Student: The target is a 2OG-Fe(II) oxygenase from Pseudomonadota: MNPTPDSPLLQHLVDDIAEQGWSMQSVFLPSDLTGALAAECRARSEAGELAAASVGRGAGQAVREGIRGDHIQWLEPGQSAACDRYLELMDCLRQALNRGLYLGLEDFECHFALYPPGAFYQKHLDRFRDDDRRTVSAVLYLNDDWQPQDAGELRLYLPDGAEREVPPLGGSLVLFLSSDFPHEVLPANRERLSLTGWFRRRA

The starting design is an 84-residue minibinder: MEESEEERRRRREAAANAELAREILREARELMREFVENGGRLSPEGQEKLRELQERLKELRHSARGRLAVANVDFVNKLVEENQ

Backbone model:
């Protein structure tokens, strides 16, 4: 059952964004949904449906593995029951963010991301220039049995100079303001799965 | 790795801006609570605080934290104007 926008879980996330601009919830998604999404991501990869991710915009868009090494596929409504359930939960979060912070978030876009062992994503901001609609970044991790030696942390750079490293534990969510928090994906020793997405405001 | 003086200054400025944005946002959310609890109205003190927040926003429009504070102050102001 998806929570409502005023549930304590979603309100904690809204309060964290208000207080510090980022949030981490270690148990966000039920394990059955996490498992279903992980299995789907692997099945799509085995079917050749994930594509090497590119960087840049328009005609300058290119795959550059020295910058990012994930393989992705965008989610659309109606692709599967598990994906639809995830998109519905994230729509509840969108509503909670709008009700608590008045950001005018219009929609949520996301994709599966699969990093092969050793692949990484260099330090970057998710928002491209002033005309990008991306406002709040959301990363949901799909990995089971992740161990410290597997590495693969998200490294989040905070305004005071501190760094926060977040292991990609299945069912956990990291949420942050897209234009304020540079971050990188450190290389992992195993395949690393996530759903990476953005809440977007009107252009 | 040793942080340069310029990098240290920028981090101090970013941290100060983040703290001010947090304060303004907290106060805007308190005003919204007053507005709702008082049937769509702010006290004269609340209205003065709203004007103060609008002035303080001018220093915060350079970050997402600052834009968040602006959005919340502007939304409170919009509702107050709509209920007059």
């Amino acid at each position: 059952m998806n929570p409502t926008p005023d549930s304590p879980l979603l309100q904690h996330l809204v309060d964290d964004i208000a207080e510090q601009g980022w949030s981490m919830q270690s148990v966000f998604l039920p394990s059955d949904l996490t498992g279903a999404l992980a299995a789907e991501c692997r099945a799509r990869s085995e079917a050749g449906e994930l594509a090497a991710a590119s960087v840049g915009r328009g005609a300058g868009q290119a795959v550059r593995e020295g910058i990012r090494g994930d393989h992705i596929q965008w989610l659309e409504p109606g692709q599967s029951a598990a994906c639809d359930r995830y998109l519905e939960l994230m729509d509840c979060l969108r509503q909670a963010l709008n009700r608590g912070l008045y950001l005018g978030l219009e929609d949520f876009e996301c994709h599966f991301a699969l990093y092969p062992p050793g692949a990484f994503y260099q330090k970057h901001l998710d928002r491209f220039r002033d005309d990008d609609r991306r406002t709040v970044s959301a990363v949901l991790y799909l990995n089971d049995d992740w161990q410290p030696q597997d590495a693969g942390e998200l490294r989040l750079y905070l305004p005071d100079g501190a760094e926060r490293e977040v292991p990609p534990l299945g069912g956990s969510l990291v949420l942050f303001l897209s234009s304020d928090f540079p971050h990188e994906v450190l290389p992992a020793n195993r395949e690393r799965l996530s759903l990476t997405g953005w809440f977007r405001r009107r252009a | 790795m040793e942080e340069s003086e310029e990098e240290r200054r920028r981090r101090r400025e970013a941290a100060a801006n983040a703290e001010l944005a947090r304060e303004i946002l907290r106060e805007a959310r308190e005003l919204m609570r007053e507005f709702v609890e008082n049937g769509g109205r702010l006290s004269p003190e609340g209205q003065e605080k709203l004007r103060e927040l609008q002035e303080r926003l001018k220093e915060l429009r350079h970050s997402a934290r600052g834009r968040l504070a602006v959005a919340n102050v502007d939304f409170v102001n919009k509702l107050v104007e709509e209920n007059q």

Where do they meet?

Tutor: The binder's first and third helices lie against the target's helical stretch from Asp15 to Gln20, a hydrophobic patch of Leu101, Tyr102 and Leu103, and the region from Leu177 to Asp180. All structures and outcomes here come from computer modelling and interface scoring, not from experiment.

Student: What happens when binder Leu25 changes to Thr?

Tutor: Predicted affinity decreases. Leu25, in the first helix, rests against target Ala18, while the variant cannot be placed reliably. The shorter, more polar threonine probably covers that spot poorly.

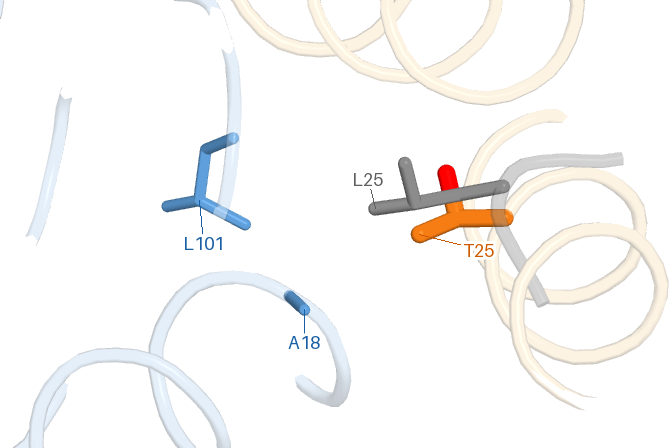
Binder Leu25 to Thr near target Ala18 and Leu101, with the old side chain gray, the new one orange and target residues blue. Dashes in these pictures mark polar contacts in a single prediction; the description keeps to bonds found in a majority of the models.

Student: And binder Met32 to Phe, along the same helix?

Tutor: It is inferior by the score. Met32 touches target Tyr102, and with phenylalanine the binding arrangement becomes uncertain. A rigid ring may not fit where a flexible chain does.

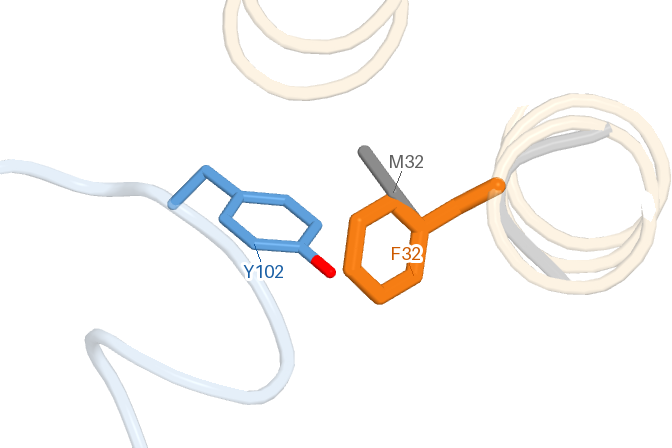
Binder Met32 to Phe, overlaid on the earlier pose beside target Tyr102.

Student: What about Ser63 to Phe in the binder?

Tutor: It is predicted to bind more weakly. This loop serine only grazes target Asp180, and the variant has no dependable placement, so the contacts do not explain the loss.

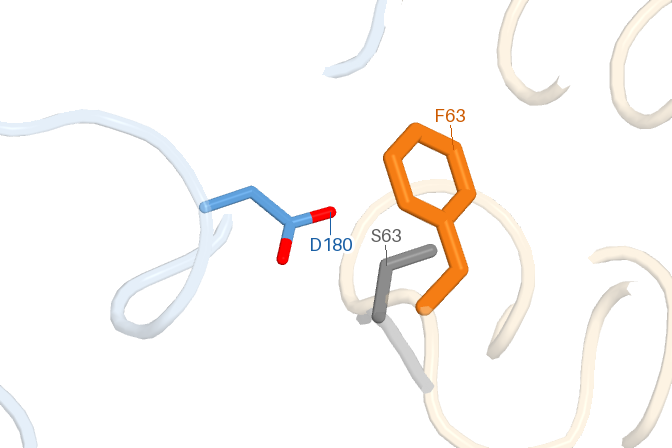
Binder Ser63 to Phe, overlaid on the earlier pose beside target Asp180.

Student: How does binder Phe75 to His fare?

Tutor: Predicted affinity is lower, so the starting design remains the incumbent. Phe75, in the third helix, leans on target Tyr102. The variant's contacts are uncertain, but a smaller, more polar ring may pack less well in this setting.

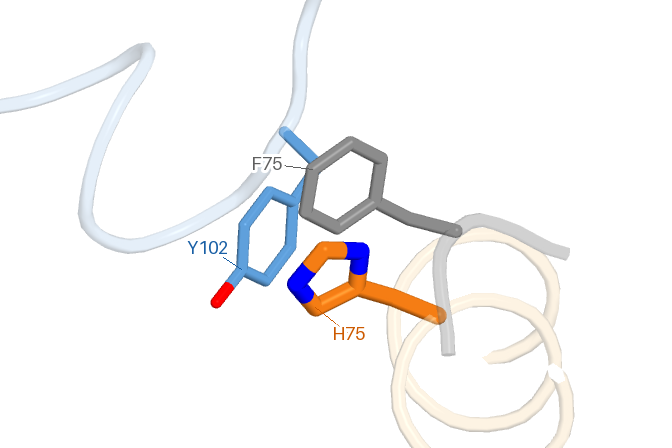
Binder Phe75 to His beside target Tyr102.

Student: Suppose the binder takes Ala18 to Trp, Ala64 to Lys and Phe75 to His together?

Tutor: Predicted affinity increases, and this variant becomes the incumbent. In the first helix, binder Ala18 has no steady partner, whereas Trp18 reaches target Gln20, Gly21, Pro159, Leu177, Asp180 and Phe181. In the third, Lys64 gives up alanine's contacts with target Leu177 and Asp180 and only brushes Arg129 and Asp132. His75 keeps the contact with target Tyr102.

Elsewhere, binder Arg65 gains a salt bridge to target Asp180 and binder Arg67 meets target Arg201, while binder Arg11 and Ala15 leave the area of target Asp160. Tryptophan's broad surface plausibly helps, but no single change can take the credit.

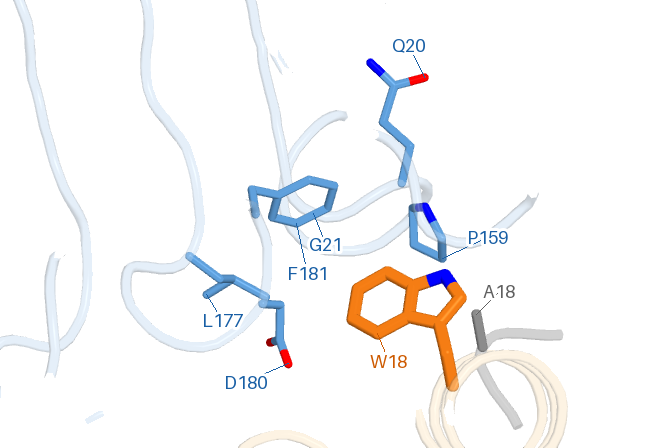
Binder Ala18 to Trp among target Gln20, Gly21, Pro159, Leu177, Asp180 and Phe181.

Student: On that incumbent, what does Asn72 to Ile do?

Tutor: Predicted affinity decreases sharply. Asn72, in the third helix, hydrogen-bonds to the backbone of target Leu101 and nestles against Leu101 and Tyr102. Isoleucine's side chain cannot make that bond, which may be why no convincing complex emerges.

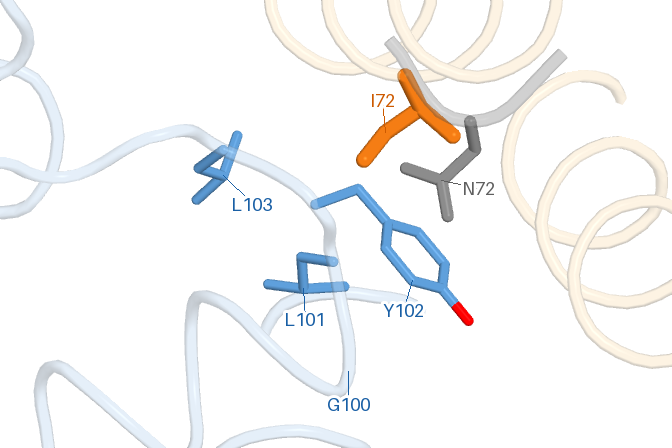
Binder Asn72 to Ile near target Gly100, Leu101, Tyr102 and Leu103.

Student: And binder Arg29 to Ile?

Tutor: It is far inferior by the score. From the first helix, Arg29 forms a salt bridge with target Asp15 and touches target Ala18. The variant's placement is unreliable, probably because isoleucine lacks both the charge and the reach.

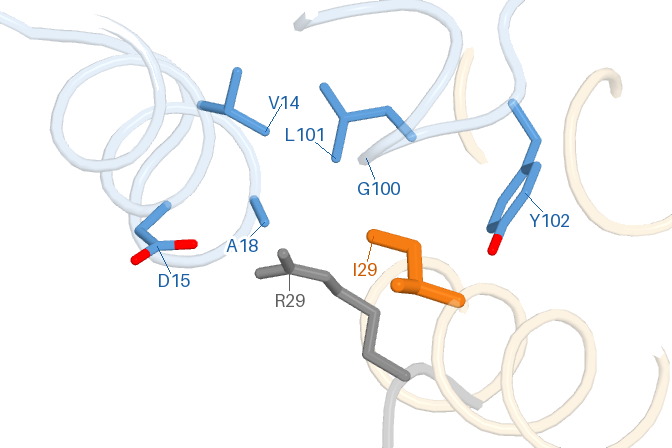
Binder Arg29 to Ile near target Asp15, Ala18 and Leu101.

Student: What if binder Asn72 changes to Thr?

Tutor: Predicted affinity is much lower, with no trustworthy pose. Threonine is polar, but it is shorter and branched, so it may be unable to reach the backbone of target Leu101 as asparagine's amide does.

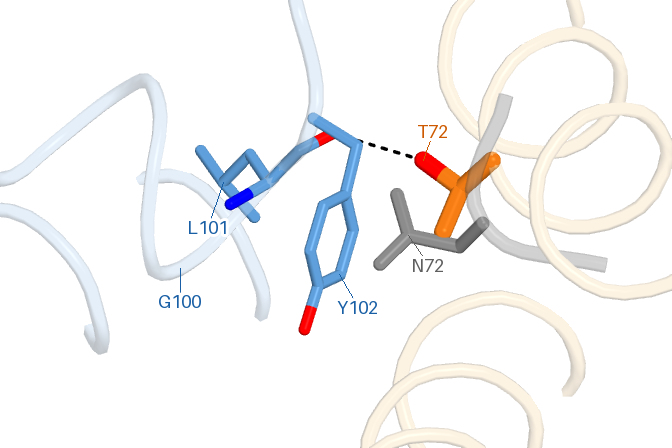
Binder Asn72 to Thr near target Gly100, Leu101 and Tyr102.

Student: What about His75 to Phe, restoring the binder's original residue?

Tutor: That variant is predicted to bind much more weakly. His75 lies against target Tyr102, and with phenylalanine the complex is uncertain. The starting design prefers the opposite, so the choice apparently depends on the accompanying changes at binder positions 18 and 64. The contacts do not show why.

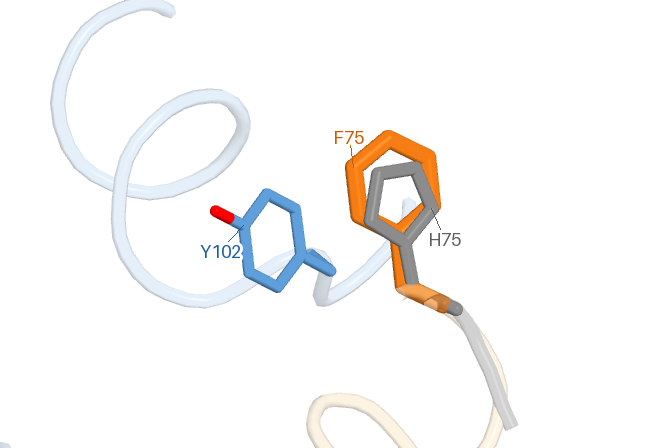
Binder His75 to Phe beside target Tyr102.

Student: How does binder Arg67 to Phe compare?

Tutor: Predicted affinity is about unchanged, and the incumbent stays. Arg67, in the third helix, forms a salt bridge with target Asp132 but sits near the positive charges of target Arg127 and Arg201. Phenylalanine instead contacts target Leu103 and Thr135. New packing and less repulsion may just offset the lost bridge.

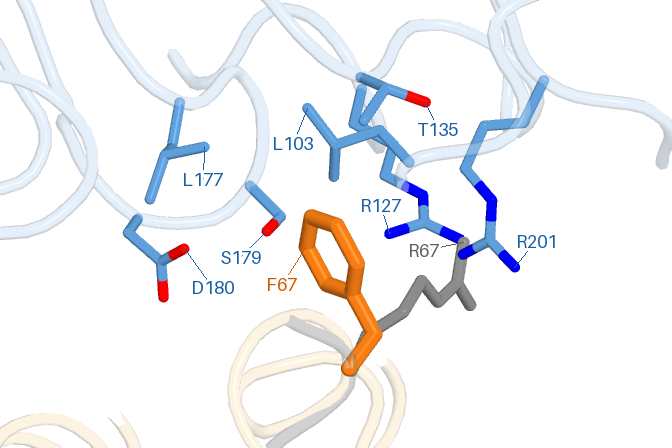
Binder Arg67 to Phe near target Leu103, Arg127, Thr135 and Arg201.

Student: And binder Arg22 to Ala, Leu25 to Ala and Leu68 to Thr combined?

Tutor: Predicted affinity decreases greatly. In the incumbent, Arg22 pairs with the charge of target Glu19, Leu25 touches target Ala18, and Leu68 covers target Leu101 and Leu103. Shortening all three leaves no clear binding arrangement, and their shares of the loss cannot be separated.

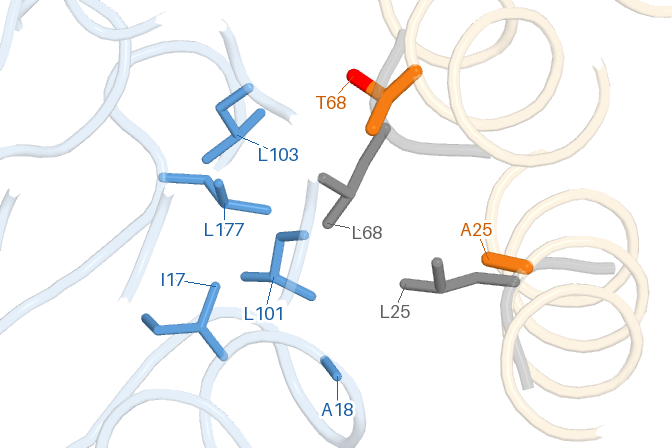
Binder Leu68 to Thr and Leu25 to Ala, overlaid on the earlier pose near target Ala18, Leu101 and Leu103.

Student: What does binder Leu68 to Lys do alone?

Tutor: It is far inferior by the score. Leu68 faces target Leu101 and Leu103 from the third helix, and the variant finds no reliable fit. Burying a charge among those leucines is probably costly.

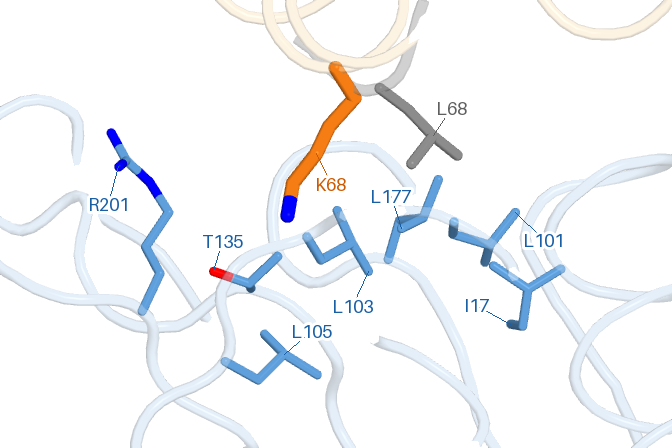
Binder Leu68 to Lys, overlaid on the earlier pose near target Leu101, Leu103, Leu177 and Arg201.

Student: What about binder Arg65 to Met?

Tutor: Predicted affinity is much higher, making this the incumbent. This third-helix position trades its salt bridge with target Asp180 for packing against target Leu177 and a hydrogen bond from its own backbone to Asp180. Binder Trp18 also gains a hydrogen bond to that aspartate, and binder Lys64 bonds to the backbone of target Arg134 and touches Thr135. Binder Arg67 is no longer near target Arg127, though binder Leu68 loses target Leu101. An uncharged, flexible chain seems to let the surrounding residues settle better.

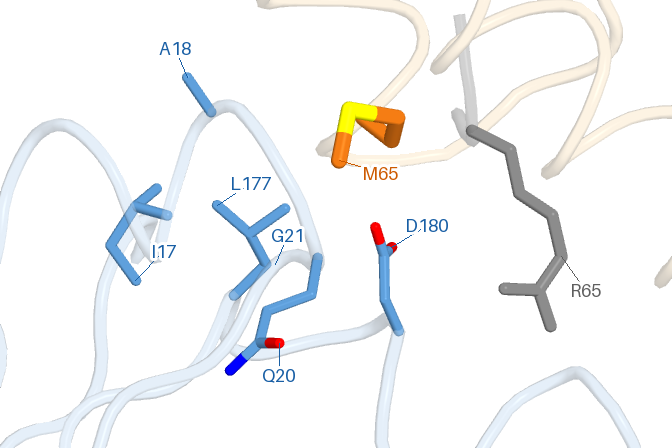
Binder Arg65 to Met, with the old binder overlaid on the new pose, near target Gln20, Leu177 and Asp180.

Student: From there, how does binder Ala71 to Ser fare?

Tutor: It is predicted to bind much more weakly. Ala71, in the third helix, touches target Tyr102. Serine keeps that contact and adds a hydrogen bond to the tyrosine's backbone, while binder Arg22 gains a salt bridge to target Glu19. These gains do not explain the result. Perhaps stripping water from the hydroxyl costs more than its bond returns.

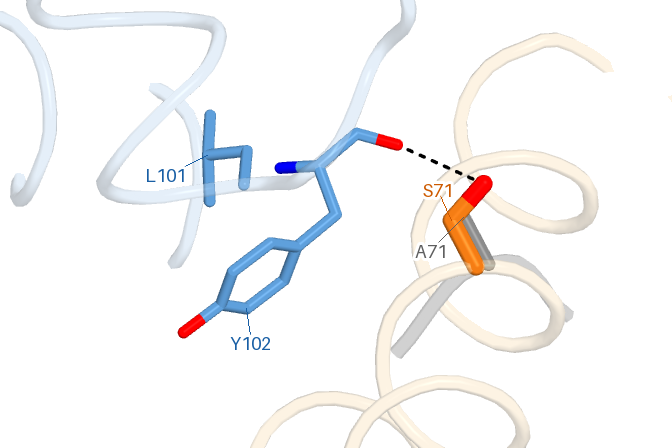
Binder Ala71 to Ser beside target Leu101 and Tyr102.

Student: And Asn72 to Ile on this incumbent?

Tutor: Predicted affinity is again far lower, and the pose is uncertain. As with both earlier changes here, losing asparagine's bond to the backbone of target Leu101 is a likely cause.

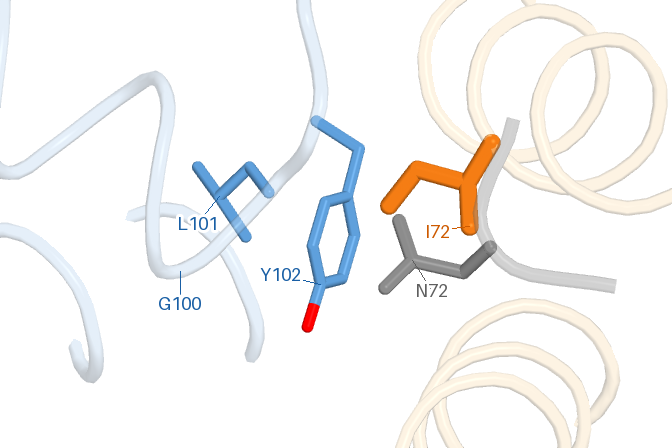
Binder Asn72 to Ile near target Gly100, Leu101 and Tyr102.

Student: What about Arg67 to Phe on this incumbent?

Tutor: It is superior by the score and is kept. Phe67 preserves the packing against target Arg201, removes the neighbouring like charge and adds contact with target Leu103. Here Arg67 has no salt bridge with target Asp132 to lose, which may explain why a previously neutral change now helps.

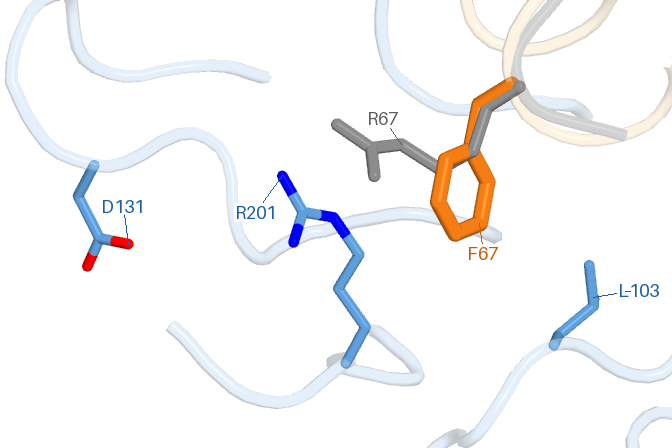
Binder Arg67 to Phe near target Leu103, Asp131 and Arg201.

Student: Which design is best overall?

Tutor: That one, which is predicted to bind far more tightly than the start. It carries Ala18 to Trp, Ala64 to Lys, Arg65 to Met, Arg67 to Phe and Phe75 to His: MEESEEERRRRREAAANWELAREILREARELMREFVENGGRLSPEGQEKLRELQERLKELRHSKMGFLAVANVDHVNKLVEENQ

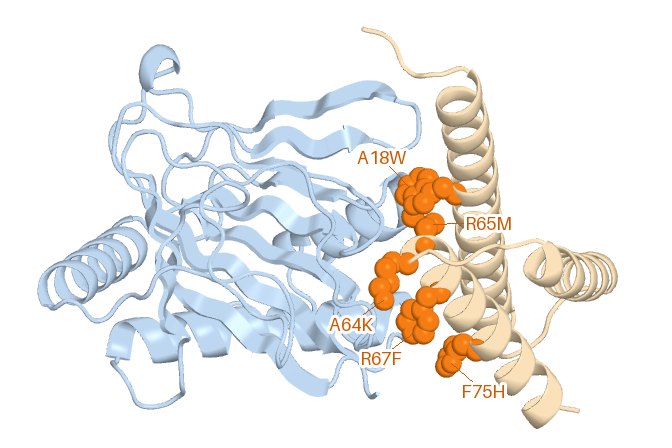
The final complex, with the target pale blue, the binder pale orange and side chains that differ from the start as orange spheres.

Student: So what does this target want from a binder?

Tutor: The predictions favor a hydrophobic centre with well-placed polar anchors. On the binder's third helix, Met65, Phe67 and Leu68 cover target Leu103 and Leu177, while Asn72 supplies an amide for the backbone of target Leu101. On the first helix, they favor leucine at 25 against target Ala18 and a long, positive side chain at 29 for target Asp15.

Binder Trp18, Lys64 and His75 are favored as a set: a large ring by target Pro159 and Phe181, a positive charge that ends up paired with target Asp132, and a polar ring against target Tyr102.

The predictions argue against a charge at binder position 68, a hydroxyl at 71, or replacing Asn72 or Arg29, and, in the starting design, against phenylalanine at 32 or 63. Binder positions 67 and 75 depend on context, so they deserve another look whenever the rest of the interface changes.